# A nanobody against Arabidopsis F-actin-capping protein subunit alpha

An arginine stands out from a β-strand of F-actin-capping protein subunit alpha from Arabidopsis thaliana, a positive charge beside a largely nonpolar surface of strands and helices. The nanobody considered here approaches this site mainly through its CDR3 loop. Nothing here is measured: every structure and outcome is a computed prediction.

Target sequence: MADEEDELLETELSYDQKKEIAKWFFLNAPAGEINYVAKDLKAVLSDEEVYNEAAMEAFPVYNKTHMICLEMPSGAGDVIVSSYSEINENEYLDPRTAQVAIVDHVKQICTKVRPANDEELPSLYIEEYRYALDAEIQRYVSESYPKGMSAVNCVKGKDNEGPGSDFELVVIITAMRLSPQNFCNGSWRSVWNIDFQDESQVLDIKGKLQVGAHYFEEGNVELDAKKDFQDSTIFQSADDCAIAIANIIRHHETEYLASLEVAYSKLPDNTFKDLRRKLPVTRTLFPWQNTLQFSLTREVEKELGLGK

Starting nanobody: ELQLVESGGGLVQAGGSLTVSCAASGFTFSTYAMAWSRQAPGKERELVATITSGGDTYYADTVKGRFTISRDNAKNTLYLQMNSLKPEDTAMYYCAASSPLWRFINQGREYDDWGQGTQVTVSG

The two are predicted to dock like this:
Amino acid sequence: MADEEDELLETELSYDQKKEIAKWFFLNAPAGEINYVAKDLKAVLSDEEVYNEAAMEAFPVYNKTHMICLEMPSGAGDVIVSSYSEINENEYLDPRTAQVAIVDHVKQICTKVRPANDEELPSLYIEEYRYALDAEIQRYVSESYPKGMSAVNCVKGKDNEGPGSDFELVVIITAMRLSPQNFCNGSWRSVWNIDFQDESQVLDIKGKLQVGAHYFEEGNVELDAKKDFQDSTIFQSADDCAIAIANIIRHHETEYLASLEVAYSKLPDNTFKDLRRKLPVTRTLFPWQNTLQFSLTREVEKELGLGK
Amino acid sequence: ELQLVESGGGLVQAGGSLTVSCAASGFTFSTYAMAWSRQAPGKERELVATITSGGDTYYADTVKGRFTISRDNAKNTLYLQMNSLKPEDTAMYYCAASSPLWRFINQGREYDDWGQGTQVTVSG
């Protein structure tokens, strides 16, 4: 009996098929909600080994994609986990403090920090620009992003000792609103690549913005809005560049937020209009995985061979 | 770090007037929608008045014509002028702020940031 049931379960889904399905659920967790998904998956999966491998593969990708913020030990501040700060899979640079955070991705904690090596930091020349920009961005974020975090990383040309070569800075801005009592979570992630072109004396500025919302009172509605930006300014002193870049970023992000409000009011179903003016008691026209989540979760349980 | 501090509450006779204010810091005040809510003992919190960043106002029917919400963006201060006060207006009055960042997802129904409140007591 037991051997026959084991054979039957084996013929339905392989170990690797179960793992890939579990990874899919982790990677599609809404911003800030991967641990709720993990809890649900633990409750449903009978194979702890499948769960552990899926989590170990998915959490690093999820954490970098969502640019999660982790508190560093001993009041050292926060680090943003991203591909722009990544030294290796488990180590992430905080350029503001010149420290490297050692991260346990699955637990989503910073376990310890170490001083950054000289090779991991930009030259003093570039650091003048990075520092000035970081200060202006921090001011903007503190004014505009409740509990927002920012970082400025040098991603190209960090060894430049002075004028004559190009370098690239990246601004990350992230904010999250976790409000389960109101059944609505929000996320903001913006990334600005600033290419300092020495010969032309121009800054090439490219922005990518992603805004998410998750409504979950009487169903699940997920919004995922994206926008790209392009701009430029002249290459000036570190302080003047910082002011100009921050003003460009503020302008574009403020204008985009205004456009979101307009677009939101024009959605074809009354659900979002009702959510803004009434309690969120109705389902939306954006039935992402969560309108199908009931049947998808049931199908996943069936495919994984779980006997609930 | 966002802070909202209410002041100006107190005891007033029915038919009297009182102004409460809310000092705001730690954010770009001019871009936020602001509101006053109140909570009387044993009752649910009630939205009293709102003001958008552009200055458009809304009032609950229970206070319309008697209360005036206003803002001074140069002083980062929100005001509520309360006239013709009634004993039913007795409540703790809370200042509330709504970030433009999250406004599209919680439009006017939910304010994320609140002050400690100031007590208004109307006798008589």

Numbering runs sequentially along each chain and follows no antibody scheme. The arginine is target R177, which initially forms salt bridges with binder E110 and D112. Binder L101, W102, F104 and I105 cover the adjoining surface, and binder R103 pairs with target E261. Each step edits the running best and is judged against it.

## Step 1: T28→H

The binder carrying T28→H is predicted to match the running best. In CDR1, threonine grazes target E143, S144 and R250, whereas histidine grazes only E143. Neither side chain appears to contribute much in this setting, and T28 stays.

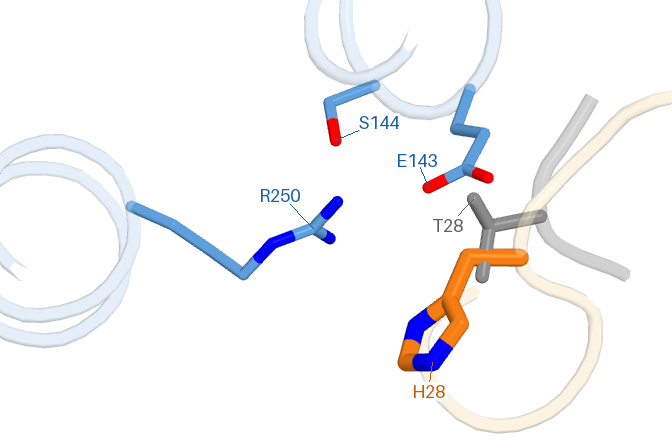
T28→H near target E143, S144 and R250, with the old side chain in gray, the new one in orange and target residues in blue. The close-ups each come from a single predicted structure, whose polar contacts are dashed; the discussion ignores those that don't recur across predictions.

## Step 2: Q107→D

One would expect the Q107→D variant to bind about as tightly as the running best. The CDR3 glutamine rests against R276 on a target helix, and aspartate keeps that contact while adding a salt bridge. The attraction may only repay the cost of removing water from the charges. Q107 is retained.

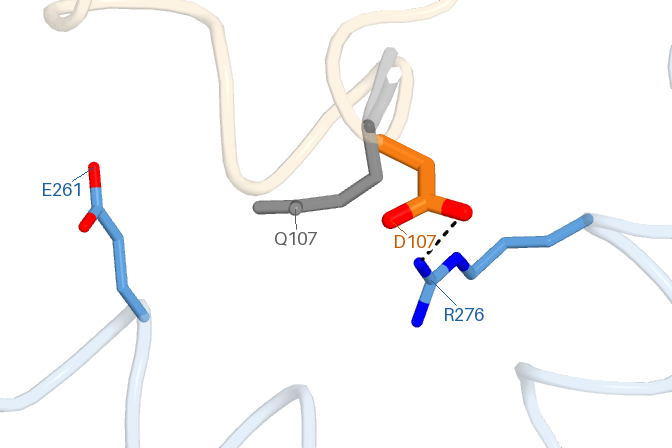
Q107→D with target E261 and R276.

## Step 3: F104→L

With F104→L, the binder is predicted to outperform the running best by a wide margin. Phenylalanine lies between target V211 on a strand and L260 and Y264 on a helix. Leucine keeps the helix contacts and gives up V211.

Meanwhile CDR1 engages: binder F27 meets target E143, T28 hydrogen-bonds to target R250, and Y32 to the backbone of target E143. A plausible reading is that the smaller, branched side chain lets the whole nanobody seat better. The edit is carried forward.

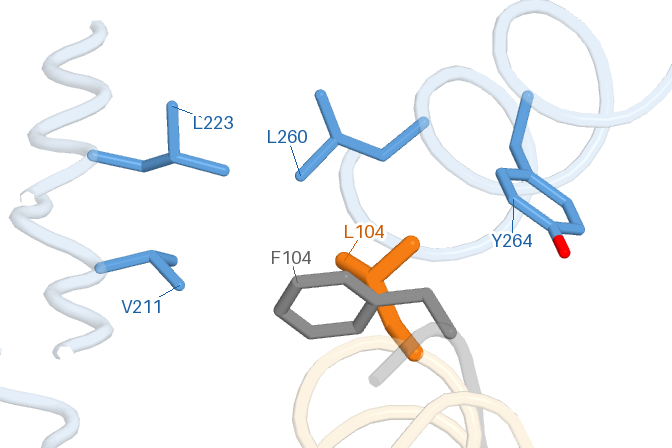
F104→L among target V211, L223, L260 and Y264.

## Step 4: W102→L

According to the prediction, W102→L probably lowers affinity sharply. The CDR3 tryptophan spreads across target P146 and the strand residues A175, M176, R177 and G186. Alanine and glycine leave low ground on a sheet, well suited to a broad, flat ring that leucine cannot imitate. The variant cannot be placed reliably on the target, so this explanation rests on the old contacts alone. W102 stays.

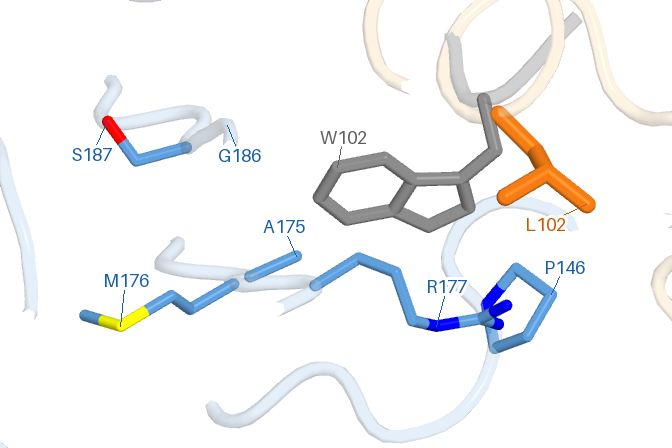
W102→L over target P146, A175, M176, R177, G186 and S187.

## Step 5: F27→N and N106→K

Predicted binding after F27→N and N106→K is much weaker. Beforehand, binder F27 leans on target E143, and N106 in CDR3 brushes target R177 and C184. Afterwards, no dependable arrangement of the complex emerges. Losing the aromatic contact could be responsible, as could bringing lysine near the positive arginine, but the effects cannot be separated. Neither edit is kept.

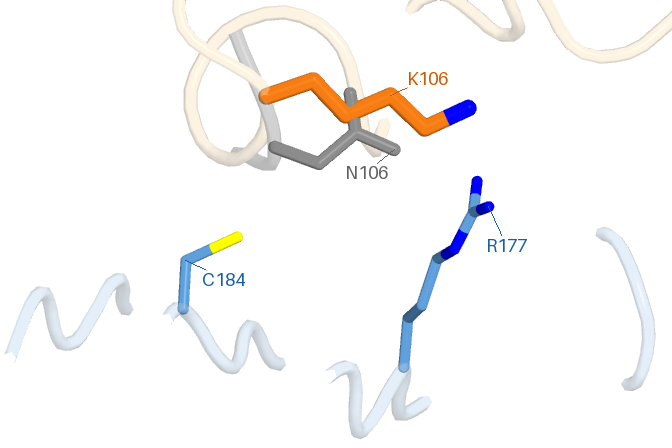
N106→K beside target R177 and C184.

## Step 6: L101→W and Q107→Y

Consider L101→W with Q107→Y, a pair that worsens modelled binding. Binder L101 sits against target Y145, W188 and L257. Tryptophan keeps these partners but extends over the strands, including target A175 and M176, which binder W102 relinquishes as it moves toward target S179 and C184. At position 107, tyrosine exchanges glutamine's current partners, target Y264 and F272, for Y215 and L275.

The neighbouring tryptophans may be competing for one patch, although the tyrosine could also contribute. The running best is unchanged.

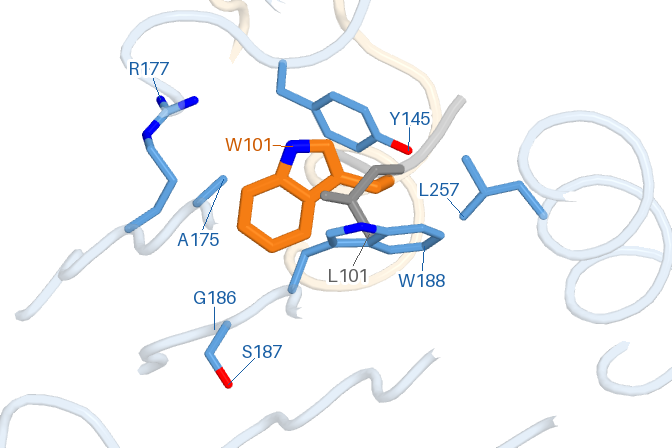
L101→W with target Y145, A175, R177, W188 and L257 among the residues drawn.

## Step 7: Q107→M and D113→Y

The binder carrying Q107→M and D113→Y is predicted to outperform the running best. Where glutamine touches target Y264 and F272, methionine lies against Y215, F272 and R276, a partly aromatic setting that suits a flexible, sulfur-containing chain. Near the end of CDR3, D113 has no consistent partner, whereas tyrosine reaches target P146. Aromatic rings commonly pack well against proline.

Binder E110 also gains a salt bridge to target R177 and a hydrogen bond to Q181. The gain belongs to the edits jointly, and both are carried forward.

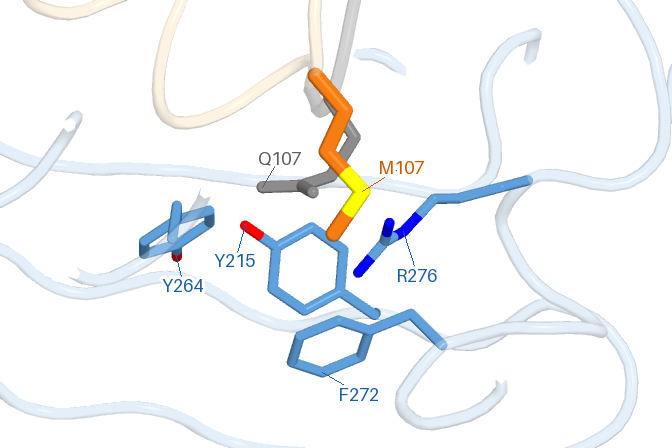
Q107→M among target Y215, Y264, F272 and R276.

## Step 8: N106→Q

One would expect the N106→Q variant to bind about as tightly as the running best. Asparagine only skims target R177 and C184, while glutamine, longer by a methylene, hydrogen-bonds to R177 and S179. Some packing is lost elsewhere, including that of binder M107 against target Y215, which may offset the new bonds. N106 remains.

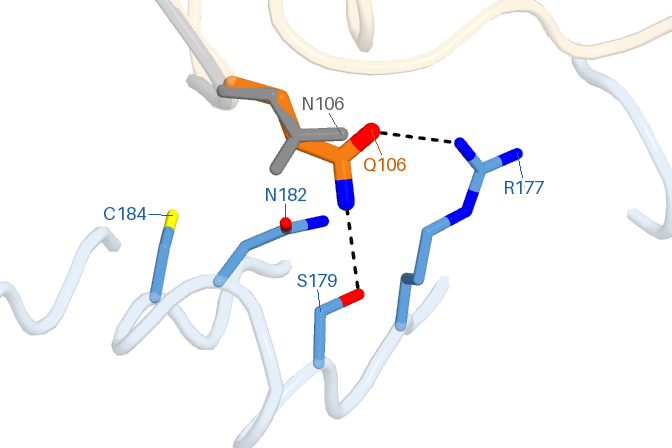
N106→Q with target R177, S179, N182 and C184.

## Step 9: L104→Y

With L104→Y, the binder is predicted to fall far below the running best. Leucine fits against target L260, E261 and Y264. Tyrosine retains E261 and Y264 and hydrogen-bonds to the glutamate, but leaves L260. Binder P100 and L101 lose target L257, and binder T28 loses its bond to target R250. As with phenylalanine, a ring here seems to disturb the seating of other residues. L104 stays.

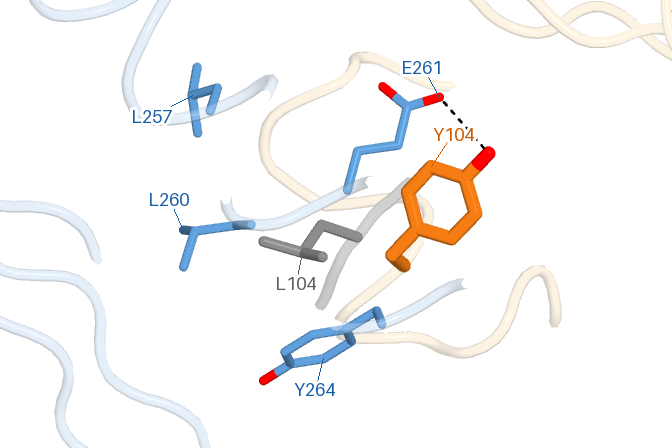
L104→Y against target L257, L260, E261 and Y264.

## Step 10: N106→D

According to the prediction, N106→D probably lowers affinity a great deal. Aspartate replaces asparagine's faint contact with target R177 and C184 with a salt bridge to R177. However, binder R103 loses its bridge to target E261, T28 its bond to target R250, and P100 its contact with target L257. The short side chain may reach the arginine only by pulling the loop out of position. The edit is dropped.

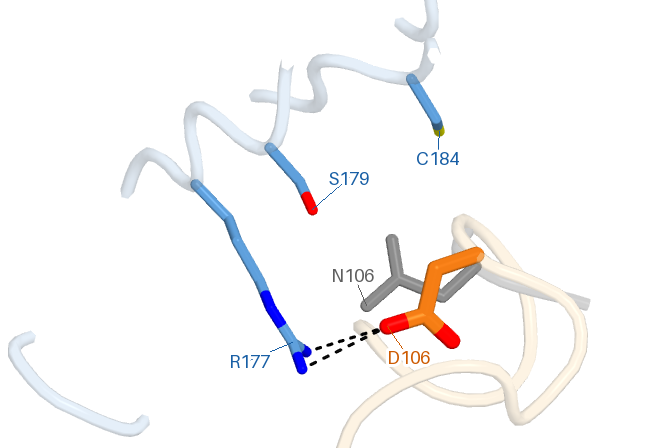
N106→D with target R177, S179 and C184.

## Step 11: N106→E

Predicted binding after N106→E is slightly stronger. In place of asparagine's glancing contacts, glutamate forms a salt bridge with target R177, hydrogen-bonds to S179 and rests on C184. It combines the reach of glutamine with the charge of aspartate, neither of which helps alone. The gain may be small because binder E110 gives up its own bridge to target R177 and its bond to Q181. The edit is carried forward.

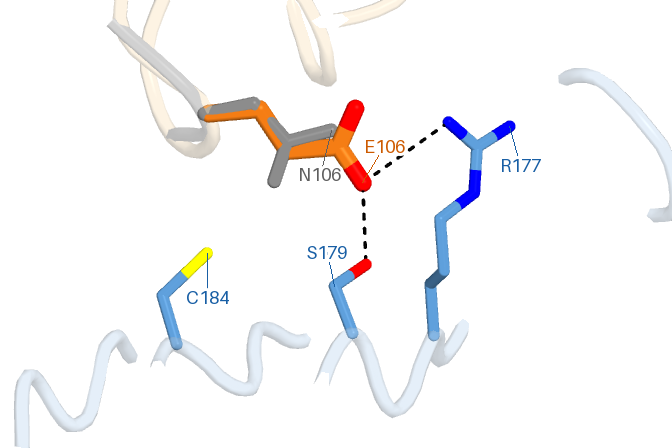
N106→E with target R177, S179 and C184.

## Step 12: S99→K

Consider S99→K, which greatly worsens modelled binding. Serine, early in CDR3, tucks against P146 in a target loop. A long, charged lysine may find no room there, although the variant's position is too uncertain to show this. S99 is retained.

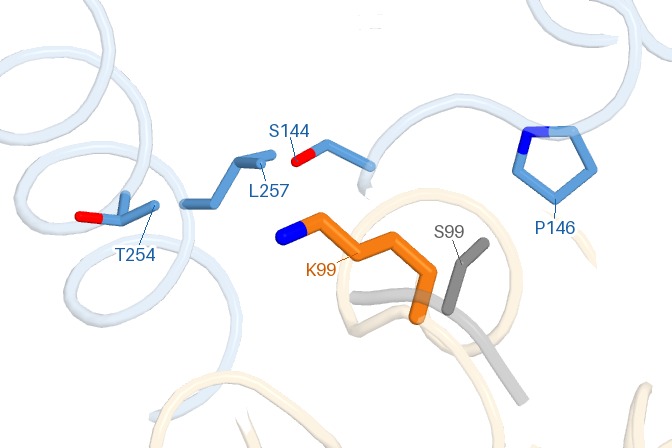
S99→K near target S144, P146, T254 and L257.

## Step 13: L104→W and M107→F

The binder carrying L104→W and M107→F is predicted to perform far worse than the running best. Tryptophan abandons leucine's helical partners, target L260, E261 and Y264, for V211, A213, T291 and F294. Methionine now rests only on target Y215, and phenylalanine adds F272, L275, R276 and Q289.

The nanobody as a whole shifts, bringing its framework residue L47 against target P280 and V281 while binder F27 and T28 lose their hold. The added bulk probably does not fit the earlier orientation, though neither edit can be singled out. Both are discarded.

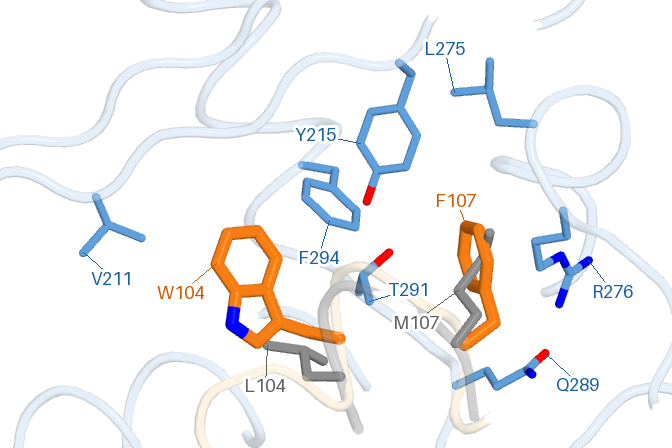
L104→W and M107→F, with the old binder laid onto the new pose, among target V211, Y215, L275, R276, Q289, T291 and F294.

## Step 14: L104→M and M107→Y

One would expect the variant with L104→M and M107→Y to bind much more weakly than the running best. Methionine at 104 keeps target L260 and Y264 but loses E261. Tyrosine at 107 keeps target Y215, adds Y264 and the stretch from L275 to K278, and hydrogen-bonds to the backbone of L275 and R276.

Binder I105, however, loses its contact with target V211 and its backbone hydrogen bond to Y215. These losses may matter, but the contacts do not readily explain so large a drop. Neither edit is kept.

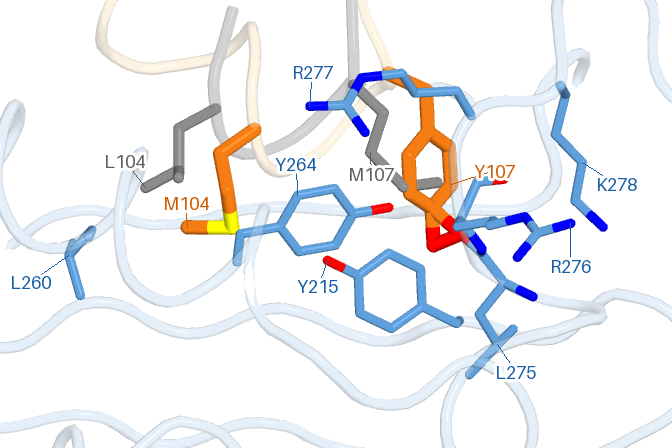
L104→M and M107→Y with target Y215, L260, Y264 and L275 through K278.

## The resulting design

The overall best is the design from step 11, carrying F104→L, N106→E, Q107→M and D113→Y. It is predicted to bind far better than the start, with moderate confidence in the modelled interface.

Final sequence: ELQLVESGGGLVQAGGSLTVSCAASGFTFSTYAMAWSRQAPGKERELVATITSGGDTYYADTVKGRFTISRDNAKNTLYLQMNSLKPEDTAMYYCAASSPLWRLIEMGREYDYWGQGTQVTVSG

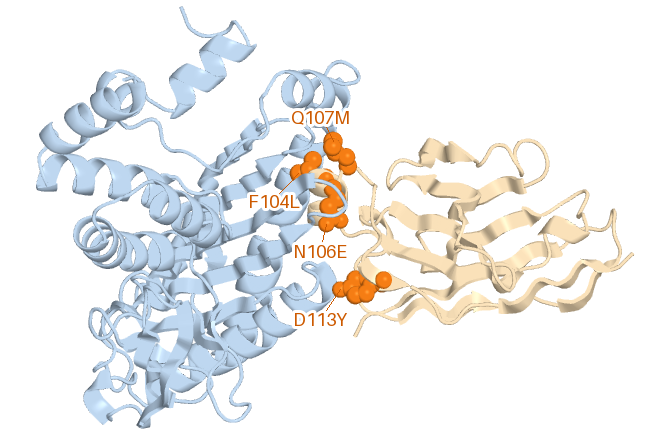
The whole final complex, with the target in pale blue, the binder in pale orange and side chains that differ from the start as orange spheres.

## What this target wants from a binder

The predictions favor a nonpolar CDR3 core with carefully sized side chains. Binder L101 meets target Y145, W188 and L257, the broad ring of W102 covers the target strands, and I105 lies on target G186 and V211. At binder position 104, against the target helix bearing L260 and Y264, leucine is strongly preferred to phenylalanine or tyrosine. At 99, beside target P146, the small serine is strongly preferred to lysine.

Around this core, they favor acids that comfortably reach target R177, namely binder D112 and, by a slight margin, glutamate at 106. Methionine at 107 and tyrosine at 113 are favored as a pair. The best design also keeps binder R103 paired with target E261 and CDR1 in touch with target E143 and R250.

The predictions argue against leucine at 102, aspartate at 106 and an aromatic ring at 104. Tryptophan at 101, asparagine at 27, lysine at 106, methionine at 104 and aromatics at 107 fare poorly only in paired edits, so their individual effects remain uncertain. On this surface, a new salt bridge or a larger contact patch appears to help only when the rest of the binder stays seated.